# Side-chain requirements of a nanobody against an acyl carrier protein

The surface covered by the nanobody was a largely helical patch on an acyl carrier protein from Actinomycetes, where exposed hydrophobic side chains lay beside a short acidic loop.

Target sequence: MSDVLTRLAQIISEVVGPDFLLDVEITRETTFSDDLGLESIEFVALADKLRAHYDVDLVGFLADMDIDEIMAMSVGRLADHIEMAAARG

Starting nanobody: QVQLVETGGGLVQPGGSLKLSCAASGSSVSLYVMGWYRQAPGKQRELVATMKLSGGPKSEDSVKGRFTISRDNAKNTVYLQMNSLKPEDTAVYYCNALDIRGGLKQYWGQGTQVTVSS

Predicted complex (target, then binder):
């Protein structure tokens, strides 16, 4: 698991709480919609943490995607976006 | 939190046109990724068109060139213009709002029936 993927999984765990993850494993293929199913307050918390830790605008990233792309988005795809944004500086 | 009501469905002959309306209340359509889905008898619900937040309208391949999604923010309404209708377009059409700020929650209307028959 890449450093960003590992840290993103930790951030998600902080947001949803450890009891939720007893039944859900976070991998590159884990989807936000079908597997994680974050409630609105959890999604806002995730977006705030990504802004704070990586200067990443999660809502801006999603705004240019169609519904099918958004609903299929995986933790791995978000980690890749974060890695690309960090590489540009 | 947004409530959606579809209207404009009906019976139409092959080659005809219909314009569906999705009136929203409780929140602005401009805050959501808006979409039209359809479900034919015995089939799974499928996406036919999307209005992206920043990317604009997109129609899926099965209806490309015939169906166009549009949005009127002043009327808080999303439309689906359906041209060159075919019998295989017969379905219940659903409006959908996707909240990308609120955990990817989807809101659905109750649907409107479109029947294309000679």
């Amino acid at each position: 698991m890449s450093d960003v993927l590992t840290r993103l999984a930790q951030i998600i765990s902080e947001v949803v709480g450890p009891d939720f993850l007893l039944d859900v494993e976070i991998t590159r293929e884990t989807t936000f919609s079908d597997d994680l199913g974050l409630e609105s307050i959890e999604f806002v918390a995730l977006a705030d943490k990504l802004r704070a830790h990586y200067d990443v605008d999660l809502v801006g990233f999603l705004a240019d995607m169609d519904i099918d792309e958004i609903m299929a988005m995986s933790v791995g795809r978000l980690a890749d976006h974060i890695e690309m944004a960090a590489a540009r500086g | 939190q947004v409530q959606l009501v579809e209207t404009g469905g009906g019976l139409v002959q092959p080659g005809g046109s219909l314009k569906l309306s999705c009136a929203a209340s409780g929140s602005s359509v401009s805050l959501y990724v808006m979409g039209w889905y359809r479900q034919a008898p015995g089939k799974q619900r499928e996406l036919v068109a999307t209005m992206k937040l920043s990317g604009g309208p997109k129609s899926e391949d099965s209806v490309k060139g015939r169906f166009t999604i549009s949005r009127d923010n002043a009327k808080n309404t999303v439309y689906l213009q359906m041209n060159s209708l075919k019998p295989e377009d017969t379905a219940v059409y659903y409006c959908n709002a996707l909240d990308i700020r609120g955990g990817l929650k989807q809101y659905w209307g109750q649907g409107t029936q479109v029947t294309v028959s000679s």

Residues are numbered sequentially along each chain, without an antibody scheme. At the outset, target I67 was surrounded by binder V33, Y37, L47, T50 and L98. The binder's CDR2 ran along target A63 to D66, while CDR3 covered target F43, V59, L62, I70 and M71. All structures and effects on binding were computed rather than measured. Each variant was made from, and compared with, the best design so far, termed the template.

## The CDR2 edge and the hydrophobic face under CDR3

After K52->P/P57->A/R101->Y, predicted binding was reduced. Binder P52 lay against target D64 and M65, whereas the lysine had met M65 and D66. Binder K58 exchanged its salt bridge to target D66 for a hydrogen bond to the D64 backbone, and binder L47 lost target I67. Binder Y101 still touched target V59, and position 57 made no lasting contact. The rearrangement suggested a disturbed CDR2, although no substitution was isolated.

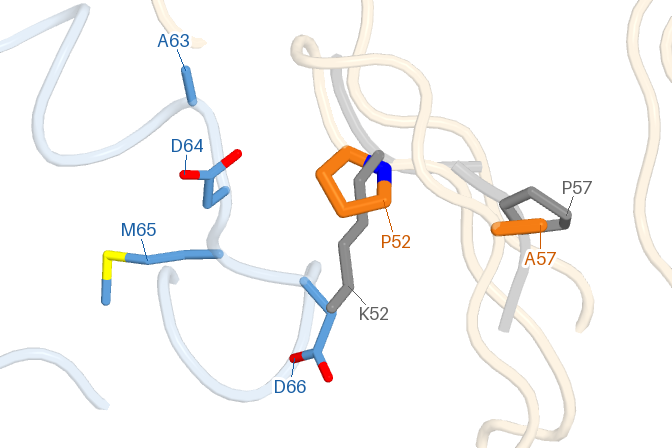
K52->P and P57->A near target A63 to D66, with old side chains in gray, new ones in orange and target residues in blue. Throughout, dashed lines are the polar contacts of just the one model drawn; some don't hold up in repeat predictions, and the text doesn't count them.

The L98->I variant was computed to be detrimental. In CDR3, leucine had reached target I67, I70 and M71, but isoleucine missed I70. Branching closer to the backbone probably left an equally hydrophobic side chain less able to span the patch.

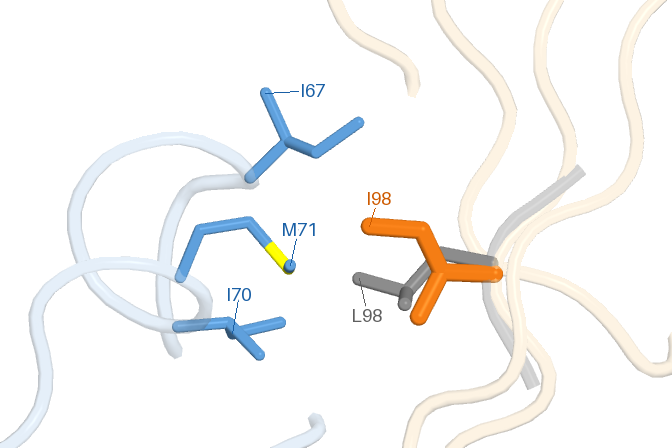
L98->I beside target I67, I70 and M71.

The L104->N form was predicted to grip the target more tightly and became the template. This CDR3 residue left target F43 and I70 to rest against S33 and M71, hydrogen bonding to S33. Elsewhere, binder V33 gained target I70, binder K52 formed a salt bridge with target D64, and the binder R101 backbone bonded to target S40, although binder I100 and R101 both lost target V59. A small amide may have suited the polar rim of the patch and allowed the loop to settle differently.

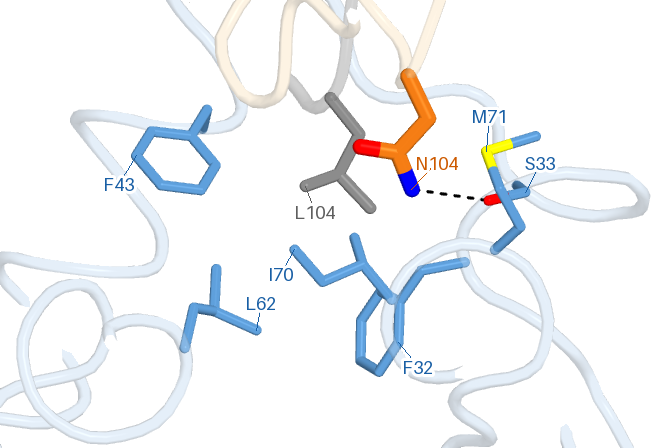
L104->N among target S33, F43, I70 and M71.

Set against this template, K58->E was far inferior in predicted binding. The CDR2 lysine had formed salt bridges with target D66 and E69, and with glutamate the binder could not be placed reliably. Repulsion between neighbouring carboxylates was the likely cause.

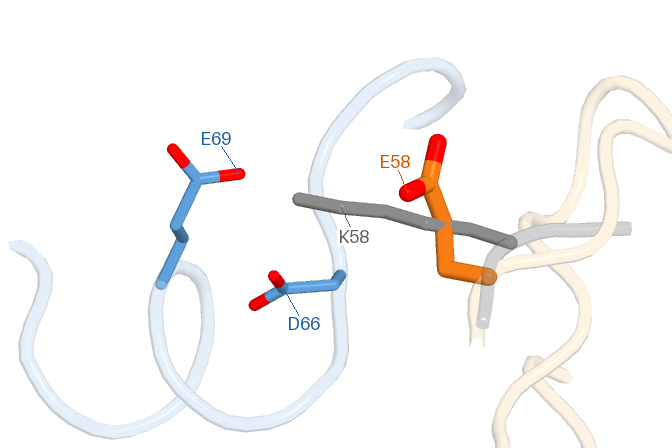
K58->E opposite target D66 and E69.

Modelled binding fell sharply after T50->K/G102->Q/N104->Y, and no dependable complex emerged. In the template, CDR2 T50 had touched target D66 and bonded to the I67 backbone, CDR3 G102 had grazed target L38 and S40, and binder N104 had bonded to target S33. All three replacements were larger, so crowding was plausible, but its source could not be assigned.

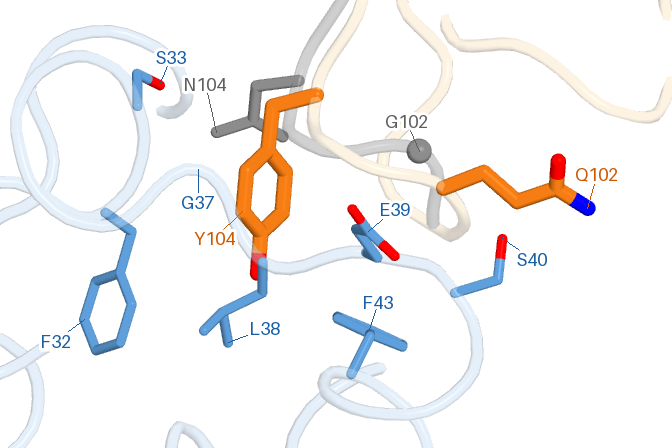
N104->Y and G102->Q laid onto the template's pose, near target S33, L38, S40 and F43.

## CDR2 along the target backbone

The verdict computed for L53->F was strongly detrimental. The CDR2 leucine had rested on target L62 and A63 and shared a main-chain hydrogen bond with A63. Phenylalanine left the binding mode uncertain, perhaps because a rigid ring could not fit where the two backbones approached so closely.

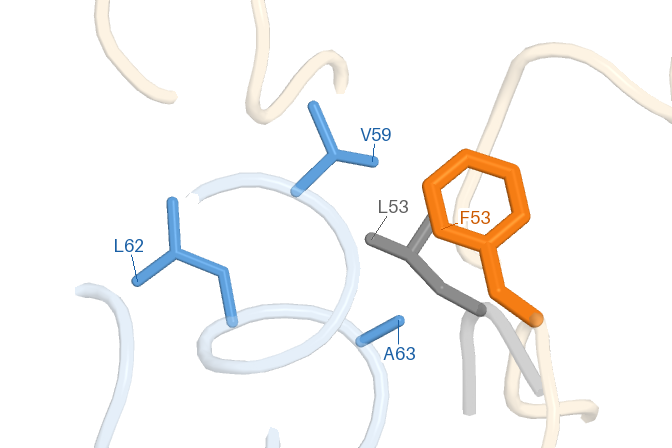
L53->F beside target V59, L62 and A63.

The L53->V/G103->S/N104->L form was expected to hold the target far less tightly. Binder V53 only brushed target A63, and binder S103 lacked the glycine's main-chain bond to target L38. The restored leucine met target F32 and F43 instead of S33, and the neighbouring contacts gained with asparagine disappeared. New contacts, including a salt bridge from binder K52 to target D66, apparently could not offset the hydrogen bonds lost from both loops.

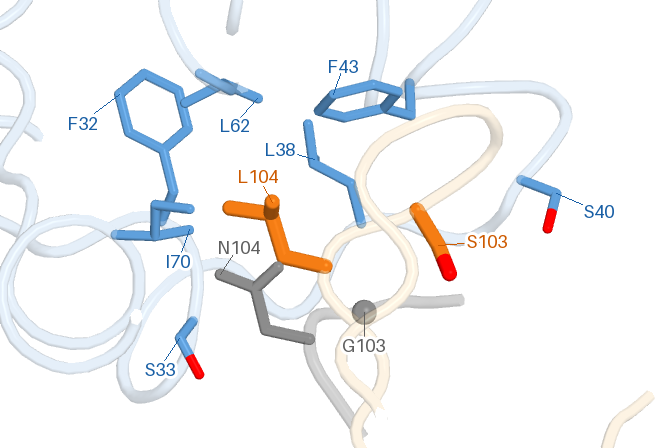
N104->L and G103->S near target F32, S33, L38, S40 and F43.

Compared with the template, S30->D/K52->M/P57->A showed superior predicted binding, and all three substitutions were carried forward. Binder M52 gave up the lysine's salt bridge to target D64 but lay against both D64 and M65. Positions 30 in CDR1 and 57 in CDR2 had no persistent target contact before or after. Packing by the flexible, nonpolar methionine was the most visible explanation, although indirect contributions from the other two remained possible.

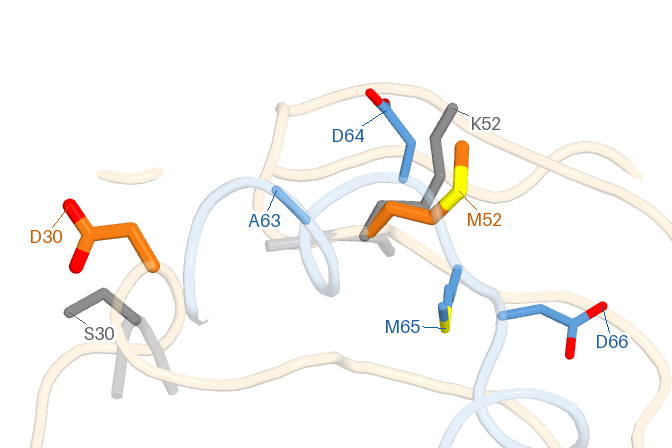
K52->M and S30->D, shown with target A63 to D66.

Predicted binding was greatly reduced by M52->P. Proline still touched target D64 and M65, but binder L47 lost target I67, and binder K58 again traded its salt bridge with target D66 for a bond to the D64 backbone. Both variants containing P52 thus shared these changes, suggesting that the ring constrained CDR2 and displaced its neighbours.

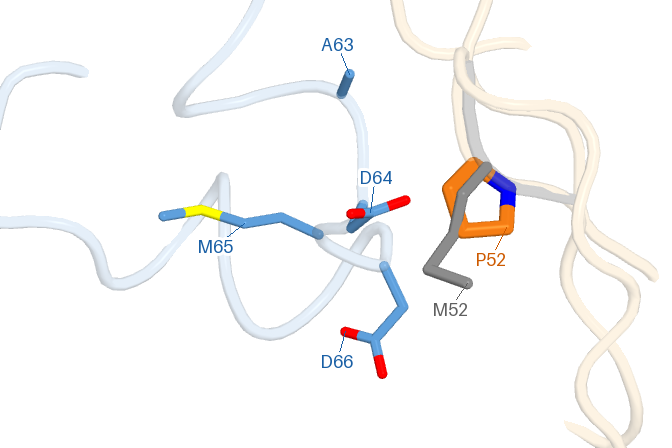
M52->P beside target D64, M65 and D66.

The M34->R/L53->I/I100->E variant was computed to be highly detrimental and had no well-defined placement. Previously, CDR1 M34 had skimmed target I67, binder L53 had bonded to the target A63 backbone, and CDR3 I100 had covered target L62 and I70. Burying a glutamate there would probably be costly, although any of the substitutions could have contributed.

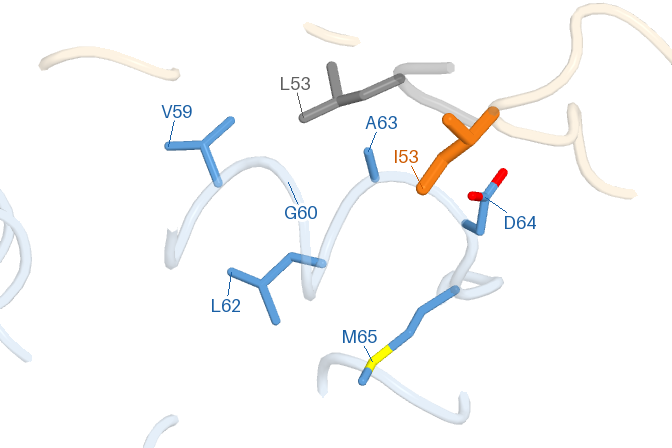
L53->I from the triple variant, laid onto the template's pose near target V59, L62 and A63.

With L53->I alone, the predicted grip was also far weaker, so this substitution could have sufficed for the preceding result. The leucine's contact with target A63 gave way to an unresolved binding mode. Together with the phenylalanine and valine variants, this implied a need for leucine's particular shape, which is neither aromatic nor branched next to the backbone.

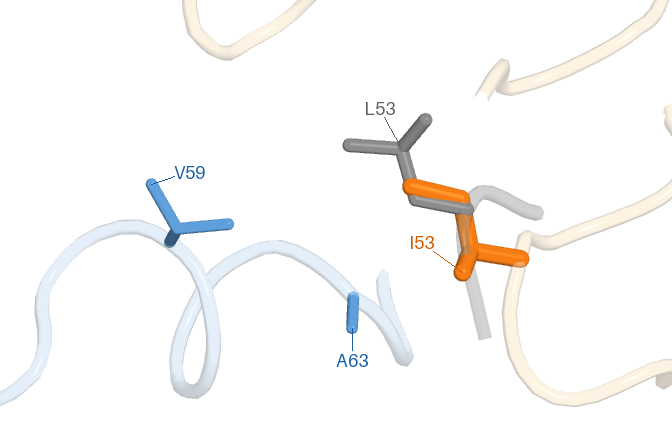
L53->I beside target V59 and A63.

## The hydrophobic centre and its polar borders

Against the template, G35->F was markedly inferior in modelled binding. This CDR1 glycine had lain just within reach of target I67, and no credible complex was obtained with phenylalanine. The absence of a side chain may have left the space that the target isoleucine needed.

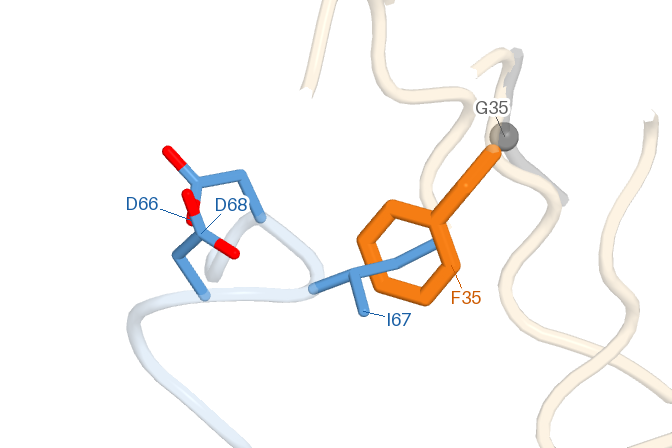
G35->F laid onto the template's pose, beside target D66, I67 and D68.

Predicted binding improved after S54->R, which was adopted into the template. The CDR2 serine had hydrogen bonded to target A63 and D64. Arginine kept the main-chain bond and packing at A63, lay along D64 in a salt bridge, and reached the backbone of target G60. Its length and positive charge appeared well matched to this acidic border.

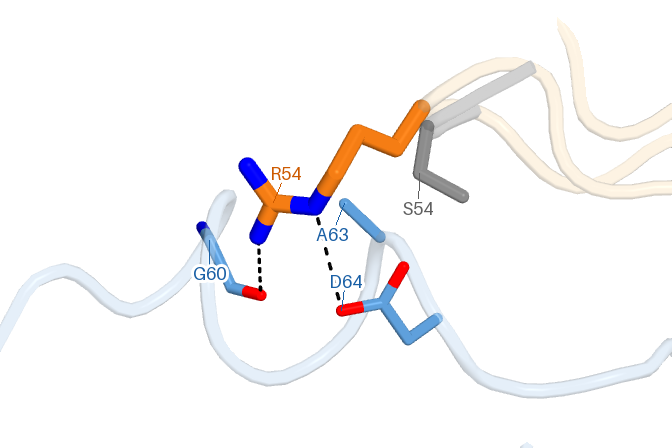
S54->R with target G60, A63 and D64.

The G103->V variant was calculated to be detrimental. Valine preserved the CDR3 main-chain bond to target L38 and added contact with target G37, so the contacts did not explain the result. The loop may have favoured a conformation more accessible to glycine.

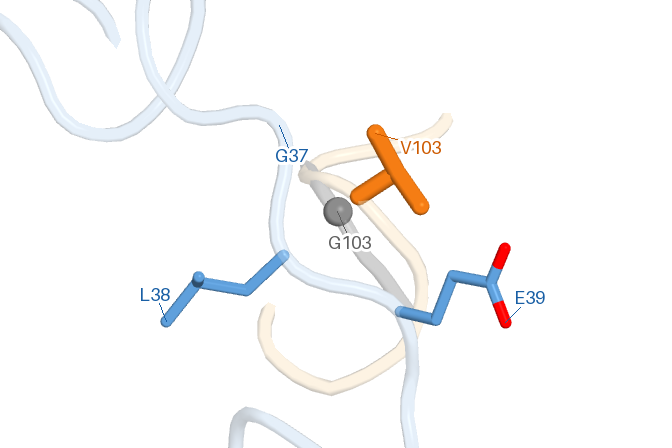
G103->V beside target G37, L38 and E39.

The M52->A/R54->P/G103->S form was predicted to bind much less tightly and could not be positioned with confidence. It removed the methionine that covered target D64 and M65, the arginine that linked target G60, A63 and D64, and the glycine facing target L38. Lost side-chain contacts and restricted backbones were both plausible causes.

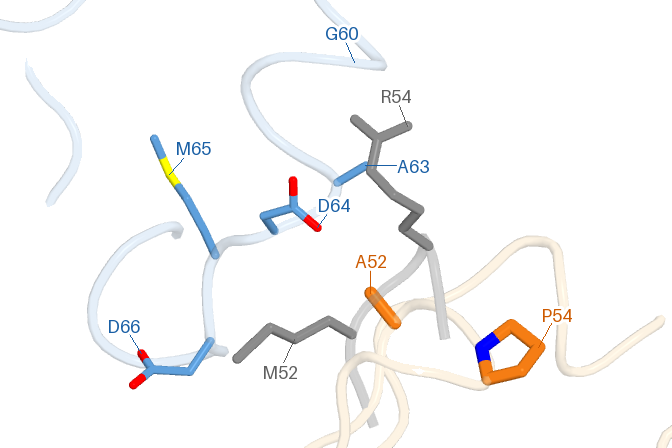
M52->A and R54->P laid onto the template's pose, near target G60 and A63 to D66.

When T50->I/L98->K/I100->M was set against the template, its computed binding was far inferior. The original residues had together covered target L62, D66, I67, I70 and M71. Their replacements met a different surface, comprising target V4, E83, M84, A86 and A87. A lysine facing the hydrophobic centre might have disfavoured the original site, but it was not tested alone.

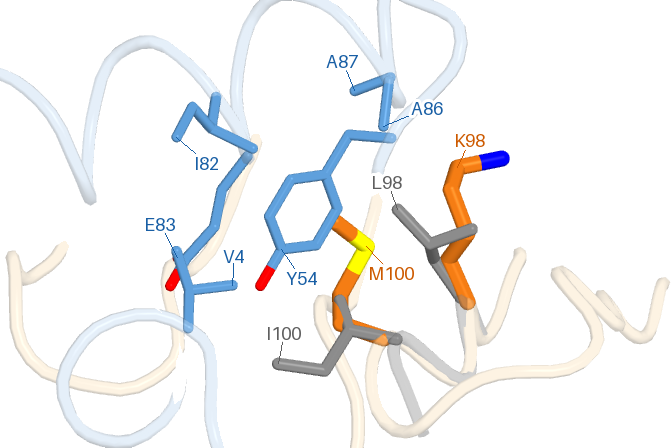
I100->M and L98->K near target V4, E83, A86 and A87, with the template laid onto the variant's pose.

Expected binding dropped steeply after M52->Y/R54->S/R101->I, leaving no trustworthy arrangement of the partners. The variant put a bulky ring where binder M52 had met target D64 and M65, removed the charge that paired with D64, and replaced the CDR3 arginine lying on target F43 and V59. These effects could not be separated.

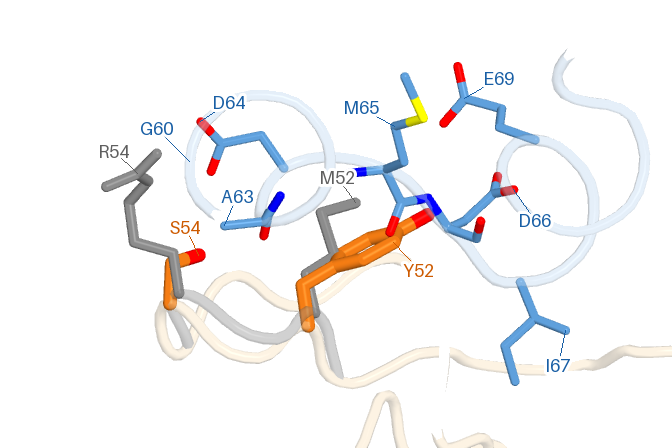
M52->Y and R54->S laid onto the template's pose, near target G60, A63, D64 and M65.

The prediction for G35->I was strongly detrimental. Where glycine had lightly touched target I67, isoleucine left the complex unresolved, as phenylalanine had. Both results pointed to a lack of room for a large side chain, even a hydrophobic one.

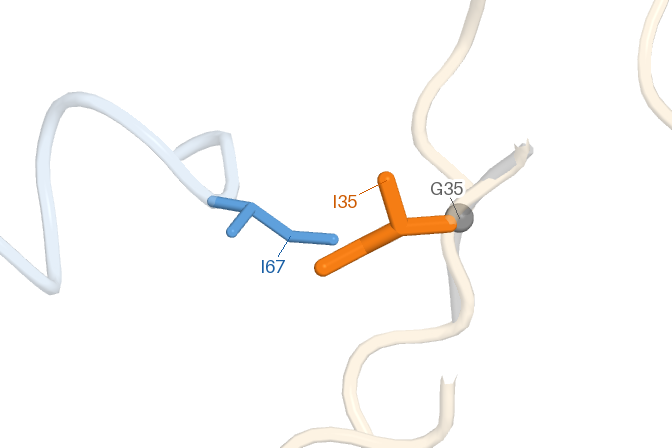
G35->I laid onto the template's pose, next to target I67.

The R101->Y form was predicted to grip the target about as tightly, and the template was retained. Tyrosine kept the contacts with target F43 and V59, although the backbone hydrogen bond to target S40 was lost. An aromatic ring could apparently stand in for arginine's aliphatic stem, suggesting that charge mattered little here.

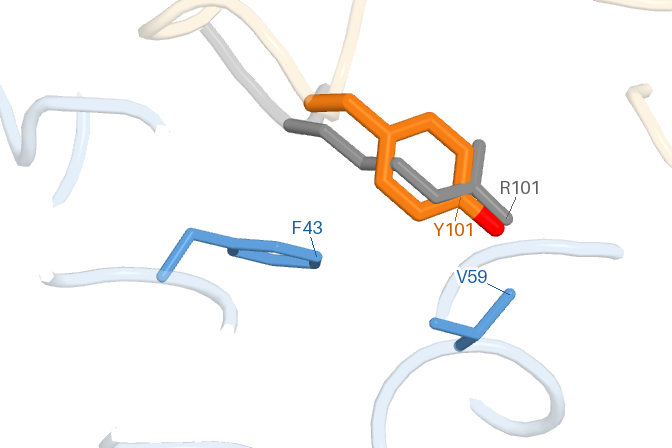
R101->Y against target F43 and V59.

## The interface as a whole

The best design combined S30->D/K52->M/S54->R/P57->A/L104->N. Its predicted binding was far better than that of the starting nanobody, and its interface was modelled with confidence.

Final nanobody: QVQLVETGGGLVQPGGSLKLSCAASGSSVDLYVMGWYRQAPGKQRELVATMMLRGGAKSEDSVKGRFTISRDNAKNTVYLQMNSLKPEDTAVYYCNALDIRGGNKQYWGQGTQVTVSS

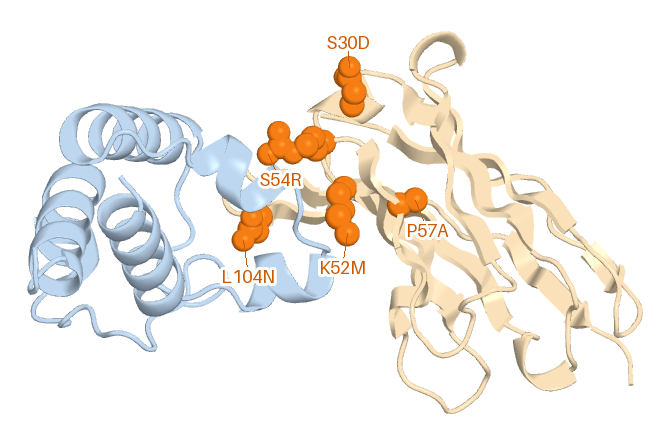
The final complex, with the target in pale blue, the binder in pale orange and side chains that differ from the start as orange spheres.

Overall, the predictions favoured a close hydrophobic fit around target I67, I70 and M71, supplied by binder V33, Y37, L47, L98 and I100, with binder G35 apparently leaving room. Along the target's acidic loop, they favoured positive side chains at binder positions 54 and 58, leucine at 53 beside the main-chain bond to target A63, and, less certainly, methionine at 52. In CDR3, glycine was preferred at 103 and asparagine at 104, which still touched target S33 and M71 in the final model, though without its earlier hydrogen bond. Binder position 101 accepted arginine or tyrosine.

The predictions argued against bulk at binder position 35, proline at 52, negative charge at 58, an aromatic ring at 53, and β-branched residues at 53, 98 or 103. New charges facing the hydrophobic centre also appeared unfavourable, although that evidence came only from combined substitutions.